# Recognition of an archaeal DUF357 protein by an antibody Fv

The starting design was an antibody Fv, a pair of heavy-chain and light-chain variable domains, that had no reliably predicted position on its target. That target was a DUF357 domain-containing protein from a Candidatus Aenigmatarchaeota archaeon, possibly represented by just one domain. All structures and binding outcomes here were computed, not measured.

Target sequence: MLEEELEQEIDKWTQRIHVKRKTVVVLDQAQEHLLNNIDAYIADSKHFLEKKDMIRSFEALVWAWSWIEILEELGVLMSKTGTHAE

Starting design: VH: QVQLQQSGAELMKPGASVKISCKATGYTDSNYLMEWVKQRPGHGLEWIGEINTFLGIANYNEKFKGKATFTADTSSNTAYMQLSSLTSEDSAVYYCARTLYHNPDVMDYWGQGTSVTVSS VL: DIKMTQSPSSMYASLGERVTITCKASQDIQGFVSWFQQKPGKSPKTLIYRTNNLLDGVPSRFSGSGSGQDYSLTISSLEYEDMGIYYCLQTFQEPYTFGSGTKLEIK

This is the structural model for those sequences.
Amino acid sequence: MLEEELEQEIDKWTQRIHVKRKTVVVLDQAQEHLLNNIDAYIADSKHFLEKKDMIRSFEALVWAWSWIEILEELGVLMSKTGTHAE
Amino acid sequence: QVQLQQSGAELMKPGASVKISCKATGYTDSNYLMEWVKQRPGHGLEWIGEINTFLGIANYNEKFKGKATFTADTSSNTAYMQLSSLTSEDSAVYYCARTLYHNPDVMDYWGQGTSVTVSS
Amino acid sequence: DIKMTQSPSSMYASLGERVTITCKASQDIQGFVSWFQQKPGKSPKTLIYRTNNLLDGVPSRFSGSGSGQDYSLTISSLEYEDMGIYYCLQTFQEPYTFGSGTKLEIK
């Protein structure tokens, strides 16, 4: 029950973060390394999912999403205006 | 130095399917997008779609949905495109090109191309 | 779909001449344009991304400019090795779309 619910959430957020991550770019290329940190969280999520650690897999996606939104609010990242999350 | 090595030329009959491979060699990030591009003589370049080779998530140009299917094998750093129900309109040179996931507006490396010829 | 209208479709130019190739998008693409060179019998090679950023190894005689719907690629002094077909690509909105190409021939 909880494990199945977490697997469904991990799948949903993996699709959503793929779309969102694709739409964002850095405004200042000197800050490109911040995208590497976000990508590390996405990789951690896959790593934990493969080991059946659903809680840490989901937690990593929440961190990746939160970093994207925080950096976008701060003006470090921008989203392409013609591309929408699906 | 990253290089994209595509599989060899294919001569196919109408109605068949073909699977083209694109292997990344040299140092490469495991999280990148593989773009697929079609080139017919006199028709320029068309974007077929892309696959996130790490997550296995594909996006297709609507024109190629049902025609093209992308897969990836992270253990071999190889992306694949399958073209189904081949017709003479599918005769073209097909390219793979890498786009870094953290810089998705840059196709920094291109494969050498795979020629597909469909006999009419 | 965003249409990329590339011009001219072909041109002749002399060595040392300044060459400009243009792409007009059917809508504002916010500078998400790349430029490619394809030499005869070869795969495309990326020259420029995001309007004006040269890839490593691309000669400094290549430059890009533009904004909104209007973008251009300039070769400041044409060299023999610059012969080929040039394409623009918009990556603002899926599906990504190429211009029709500009064949550059050297007289």

Numbering runs sequentially along each chain and follows no antibody convention. Each trial was compared with the parent sequence, the best design up to that point.

## Trial 1: Light-chain Glu94

With light-chain Glu94 to Asp, engagement with the target likely faded, and the replacement was dropped. Aspartate offered the same charge on a shorter side chain, but neither design could be placed reliably, so no contact explained the difference.

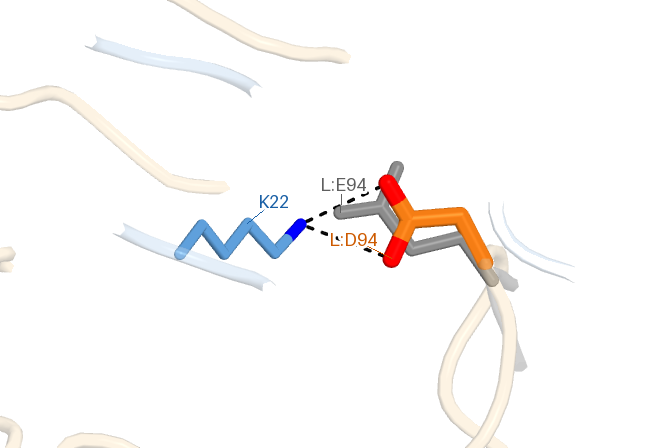
Light-chain Glu94 to Asp near target Lys22, with the old side chain gray, the new one orange and the target blue. These views use one predicted model apiece and draw its polar contacts as dashes; the text counts only contacts that most of the models share.

## Trial 2: Heavy-chain His102

Under heavy-chain His102 to Ile, predicted binding improved, and the replacement was kept. The Fv now took a definite position, with the isoleucine, in CDR-H3, against target Leu35. Exchanging a polar ring for a branched hydrocarbon plausibly gave the loop a hydrophobic anchor.

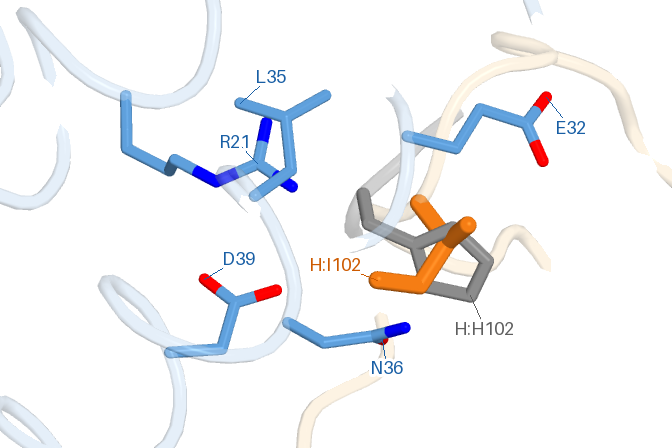
Heavy-chain His102 to Ile, with target Glu32, Leu35 and Asp39.

## Trial 3: Heavy-chain Phe54

Given heavy-chain Phe54 to Leu, the variant was expected to surpass the parent sequence in binding, and it was carried forward. In CDR-H2, phenylalanine had rested against target Ala43 and Lys46. Leucine stayed against Ala43 and made a backbone hydrogen bond to Lys46, while light-chain Arg50 and Asn53 gained hydrogen bonds to the target's Val26 backbone and Gln29, respectively. The smaller side chain may have let the Fv settle more comfortably.

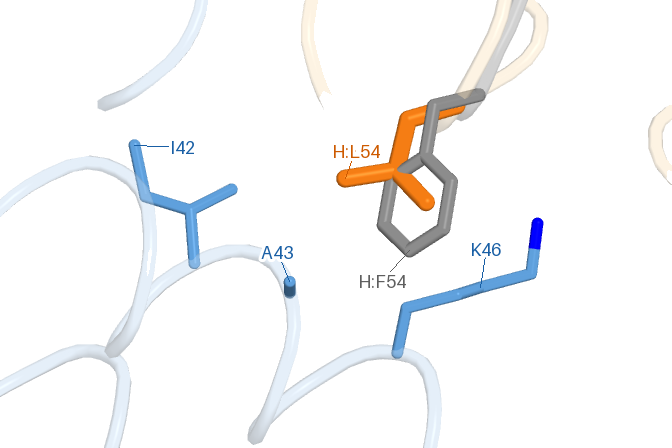
Heavy-chain Phe54 to Leu, with target Ile42, Ala43 and Lys46.

## Trial 4: Light-chain Glu94

When light-chain Glu94 to Leu was modeled, the complex was destabilized, so glutamate stayed. This CDR-L3 residue had formed a salt bridge with target Lys22, which leucine only grazed. Light-chain Tyr96 gained a hydrogen bond to that lysine and heavy-chain Asp105 paired with target Lys80, but these apparently did not offset the loss.

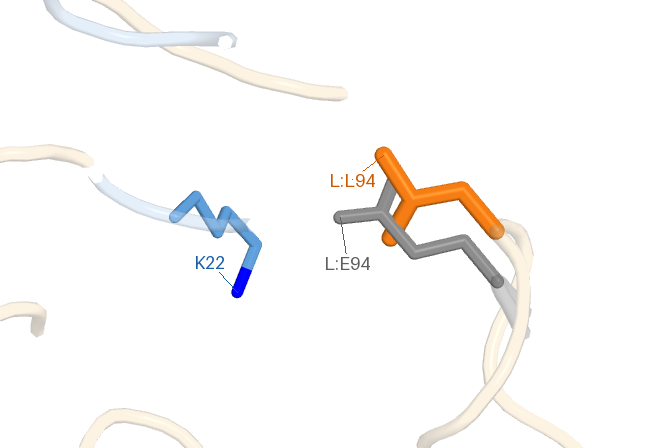
Light-chain Glu94 to Leu, with target Lys22.

## Trial 5: Heavy-chain Leu33 and light-chain Tyr96

Under heavy-chain Leu33 to Ile and light-chain Tyr96 to Gly, interaction was predicted to be disfavored, and neither was kept. In CDR-H1, a glancing contact shifted from target His18 to Lys22. In CDR-L3, tyrosine had brushed target Lys22 and Lys80, whereas glycine made no lasting contact. Light-chain Gln30 also lost its hydrogen bond to target Thr81. Glycine may have loosened the loop, but the replacements were not tested separately.

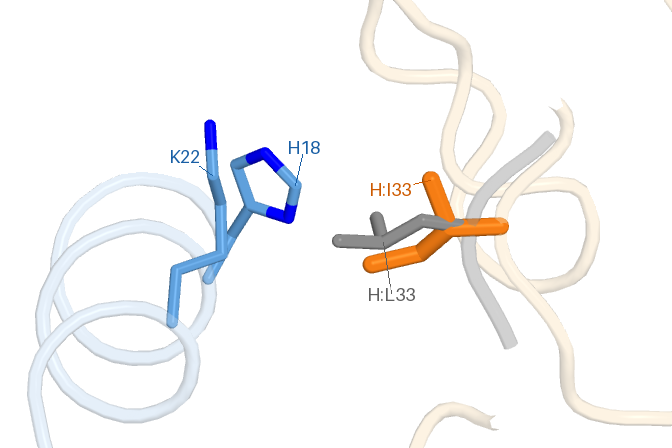
Heavy-chain Leu33 to Ile, with target His18 and Lys22.

## Trial 6: Heavy-chain Leu33 and light-chain Gln93

With heavy-chain Leu33 to Asn and light-chain Gln93 to Met, the modeled Fv gripped the target less well, and both were discarded. Asparagine only skimmed target His18 and Lys22, while methionine gave up glutamine's faint contact with target Gly82 and Thr83. Heavy-chain Asn52 and Asn59 lost hydrogen bonds to target His18, as did light-chain Arg50 to the target Val26 backbone. These indirect losses probably mattered, whichever replacement caused them.

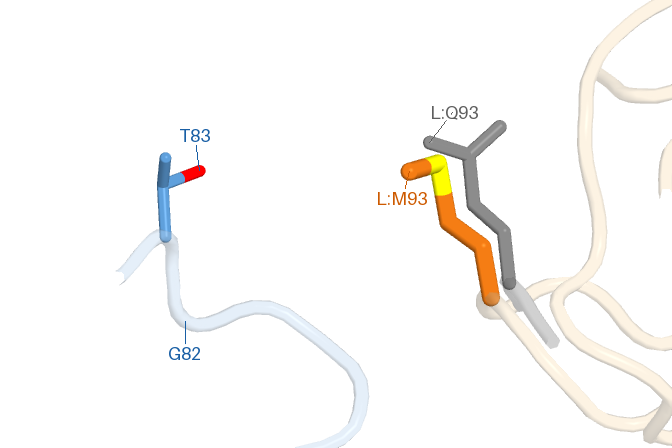
Light-chain Gln93 to Met, with target Gly82 and Thr83.

## Trial 7: Heavy-chain Leu55

After heavy-chain Leu55 to Ile, engagement likely faded sharply, so leucine remained. It had nestled against target Thr14, His18 and Ile42, but with isoleucine the Fv could no longer be placed confidently. Because the residues are isomers, the result suggested that CDR-H2 could not easily accommodate branching next to the backbone here.

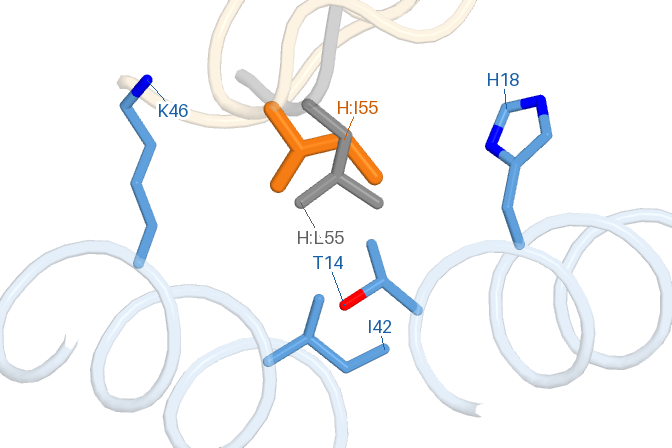
Heavy-chain Leu55 to Ile, with target Thr14, His18 and Ile42.

## Trial 8: Heavy-chain Asn52

Under heavy-chain Asn52 to Asp, computed binding improved, and aspartate entered the parent sequence. Old and new residues alike lay against target His18 and hydrogen-bonded to it, but the carboxylate may have been the stronger acceptor. Elsewhere, heavy-chain Leu33 closed onto target Lys22, and light-chain Phe92 lost its packing against target Thr81.

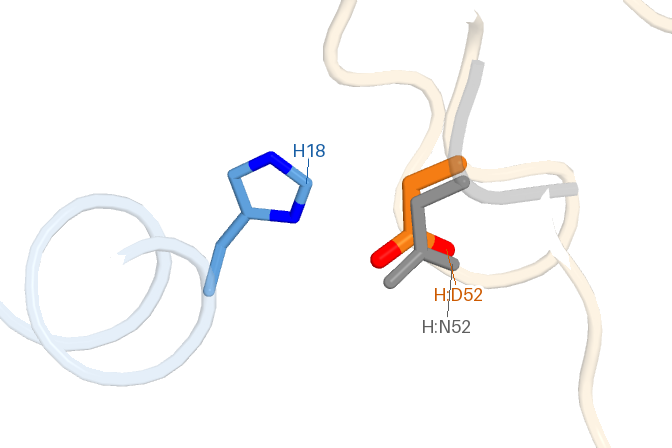
Heavy-chain Asn52 to Asp, with target His18.

## Trial 9: Heavy-chain Leu54

Given heavy-chain Leu54 to Phe, the variant was expected to fall short of the parent sequence in binding, and the reversal was rejected. Both residues met target Ile42, Ala43 and Lys46 and made the backbone hydrogen bond to Lys46. The contacts offered no explanation, although the preference for leucine agreed with trial 3.

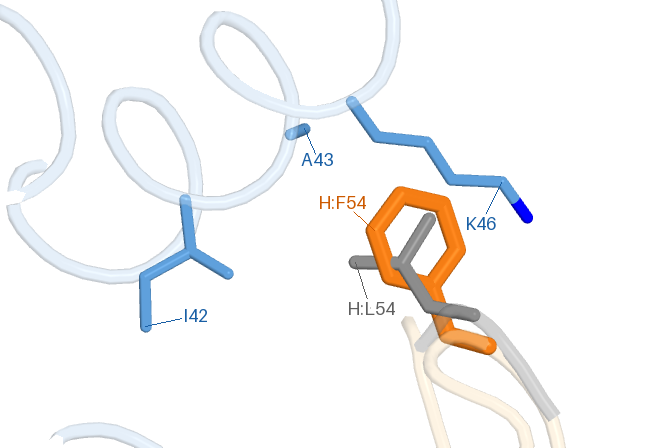
Heavy-chain Leu54 to Phe, with target Ile42, Ala43 and Lys46.

## Trial 10: Heavy-chain Leu33 and Ile57

When heavy-chain Leu33 to Tyr and Ile57 to Thr were modeled together, the complex was stabilized, and both were adopted. Tyrosine extended leucine's packing on target Lys22 to include His18. Threonine, in CDR-H2, retained isoleucine's contacts with target Thr14, Gln15 and His18, adding backbone and side-chain hydrogen bonds to the histidine.

The surrounding network also rearranged. Heavy-chain Glu35 formed a salt bridge with target Lys22, and heavy-chain Glu50 lay against that lysine while hydrogen-bonding to target His18. Heavy-chain Asp52 and Asn59 lost their bonds to the histidine, and light-chain Glu94 lost its salt bridge. The exchange appeared favorable overall, though neither replacement could be credited alone.

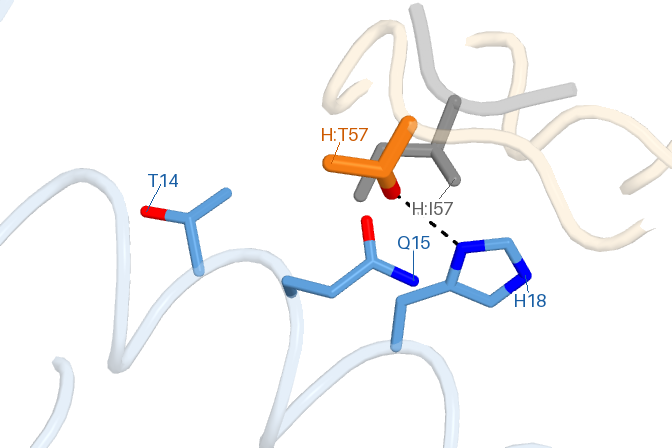
Heavy-chain Ile57 to Thr, with target Thr14, Gln15 and His18.

## Trial 11: Heavy-chain Asn59 and light-chain Thr91

Under heavy-chain Asn59 to Leu and light-chain Thr91 to Arg, interaction was predicted to be strongly disfavored, and both were dropped. In CDR-H2, leucine traded a hydrogen bond to target Gln15 for packing against target His18 and Val19. In CDR-L3, arginine kept the backbone bond to target Lys80 but brought positive charge close to target Lys22, which lost its bond to light-chain Tyr96. Repulsion and missing hydrogen bonds could each have contributed.

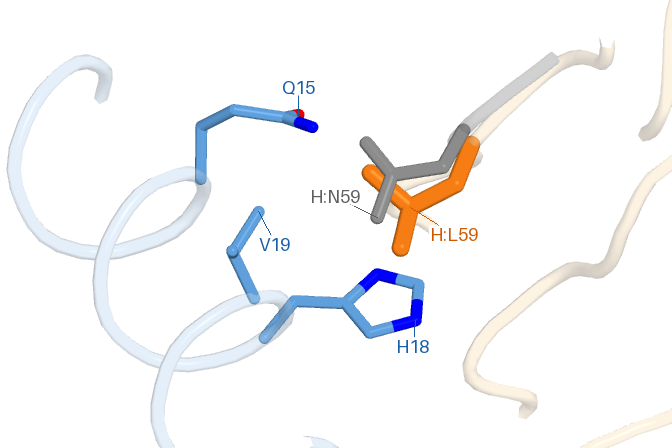
Heavy-chain Asn59 to Leu, with target Gln15, His18 and Val19.

## Trial 12: Heavy-chain Ile102

With heavy-chain Ile102 to Pro, the predicted grip was far worse, so isoleucine was retained. It had leaned on target Leu35, whereas the proline variant had no dependable placement. Proline probably removed that anchor, distorted CDR-H3 through its constrained backbone, or both.

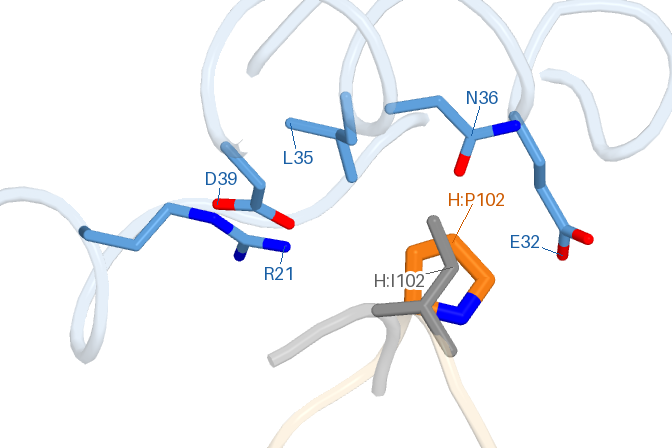
Heavy-chain Ile102 to Pro, with target Glu32, Leu35 and Asp39.

## Trial 13: Heavy-chain Tyr101

After heavy-chain Tyr101 to His, engagement likely weakened, and the parent sequence stood. Histidine preserved the backbone bond to target Arg21 and the packing against target Asp39, even adding a hydrogen bond to the latter, but no longer reached target Ile42. Heavy-chain Leu54, Thr57 and Ile102 also lost packing against target Lys46, Gln15 and Leu35, respectively. The larger ring may have helped seat both CDR-H3 and CDR-H2.

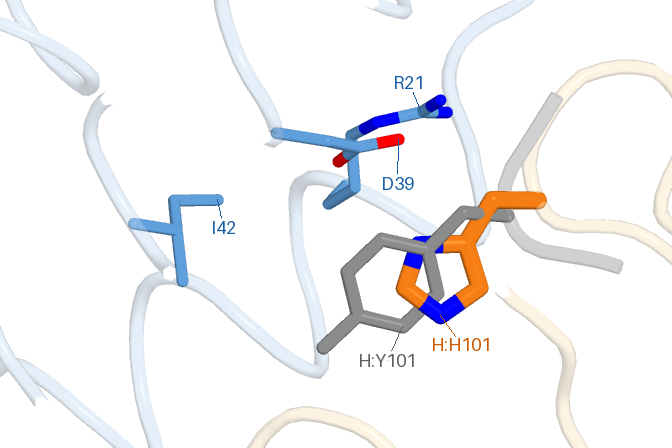
Heavy-chain Tyr101 to His, with target Arg21, Asp39 and Ile42.

## Trial 14: Light-chain Thr91

Under light-chain Thr91 to Glu, predicted binding was roughly preserved, and threonine stayed. The hydrogen bond to target Lys80 came from the backbone and survived the exchange. Heavy-chain Leu55 and Thr99 gained packing against target His18 and Lys22, respectively, perhaps balancing the lost bond between heavy-chain Leu54 and target Lys46.

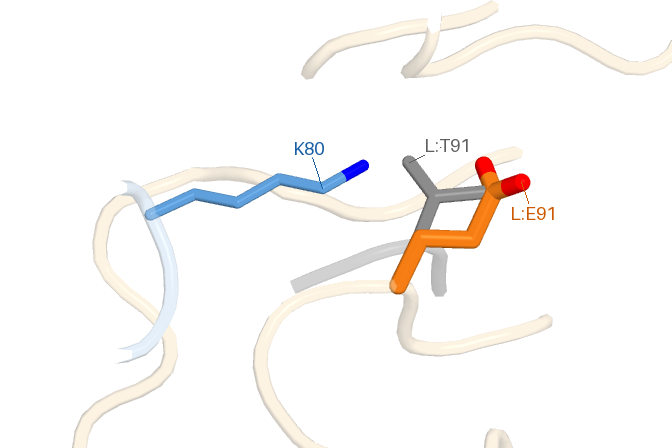
Light-chain Thr91 to Glu, with target Lys80.

## Trial 15: Heavy-chain Asn59 and light-chain Phe92

Given heavy-chain Asn59 to Gln and light-chain Phe92 to Leu, the variant was expected to bind better than the parent sequence, and both were kept. Glutamine, longer by a methylene, maintained the hydrogen bond to target Gln15 while reaching target Val19. Leucine lay against target Lys80 as phenylalanine had, and light-chain Glu94 regained its salt bridge with target Lys22. Either replacement, or both, could have supplied the benefit.

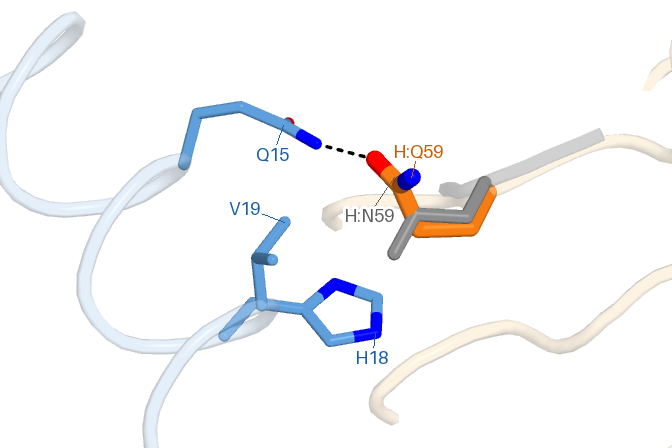
Heavy-chain Asn59 to Gln, with target Gln15, His18 and Val19.

## The final design

Trial 15 gave the best design overall, with a confidently modeled interface and far better predicted binding than the start. It carried heavy-chain Tyr33, Asp52, Leu54, Thr57, Gln59 and Ile102, together with light-chain Leu92.

Final sequence: VH: QVQLQQSGAELMKPGASVKISCKATGYTDSNYYMEWVKQRPGHGLEWIGEIDTLLGTAQYNEKFKGKATFTADTSSNTAYMQLSSLTSEDSAVYYCARTLYINPDVMDYWGQGTSVTVSS VL: DIKMTQSPSSMYASLGERVTITCKASQDIQGFVSWFQQKPGKSPKTLIYRTNNLLDGVPSRFSGSGSGQDYSLTISSLEYEDMGIYYCLQTLQEPYTFGSGTKLEIK

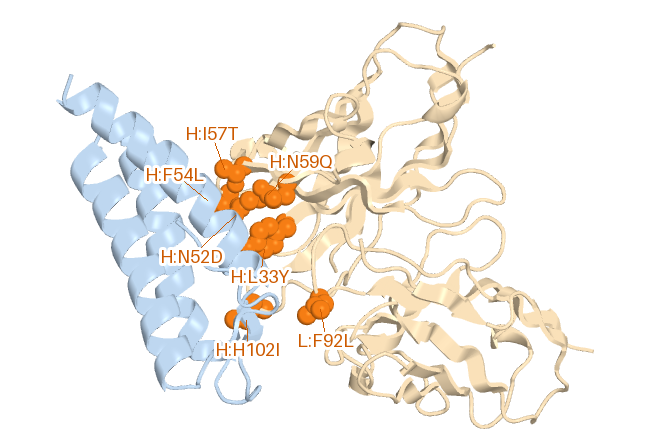
The final complex, with the target pale blue, the Fv pale orange and side chains that differ from the start as orange spheres.

## What the target wants from a binder

The predictions favored well-fitted hydrophobic groups along the target's helical surface: heavy-chain Ile102 at target Leu35, and heavy-chain Leu54, Leu55 and the large ring of Tyr101 around target Ile42. Near target Gln15 and His18, they favored polar side chains that could also pack, namely heavy-chain Asp52 and, as members of paired replacements, Tyr33, Thr57 and Gln59. Target Lys22 ended in an acidic cradle of heavy-chain Glu35 and Glu50 and light-chain Glu94, while light-chain Phe32, Leu92 and the Thr91 backbone held target Lys80.

In the heavy chain, the predictions argued against phenylalanine at 54, isoleucine at 55, histidine at 101, and histidine or proline at 102. In the light chain, they discouraged shortening Glu94 or making it hydrophobic and, on the weaker evidence of paired replacements, removing the Tyr96 ring or placing positive charge beside target Lys22.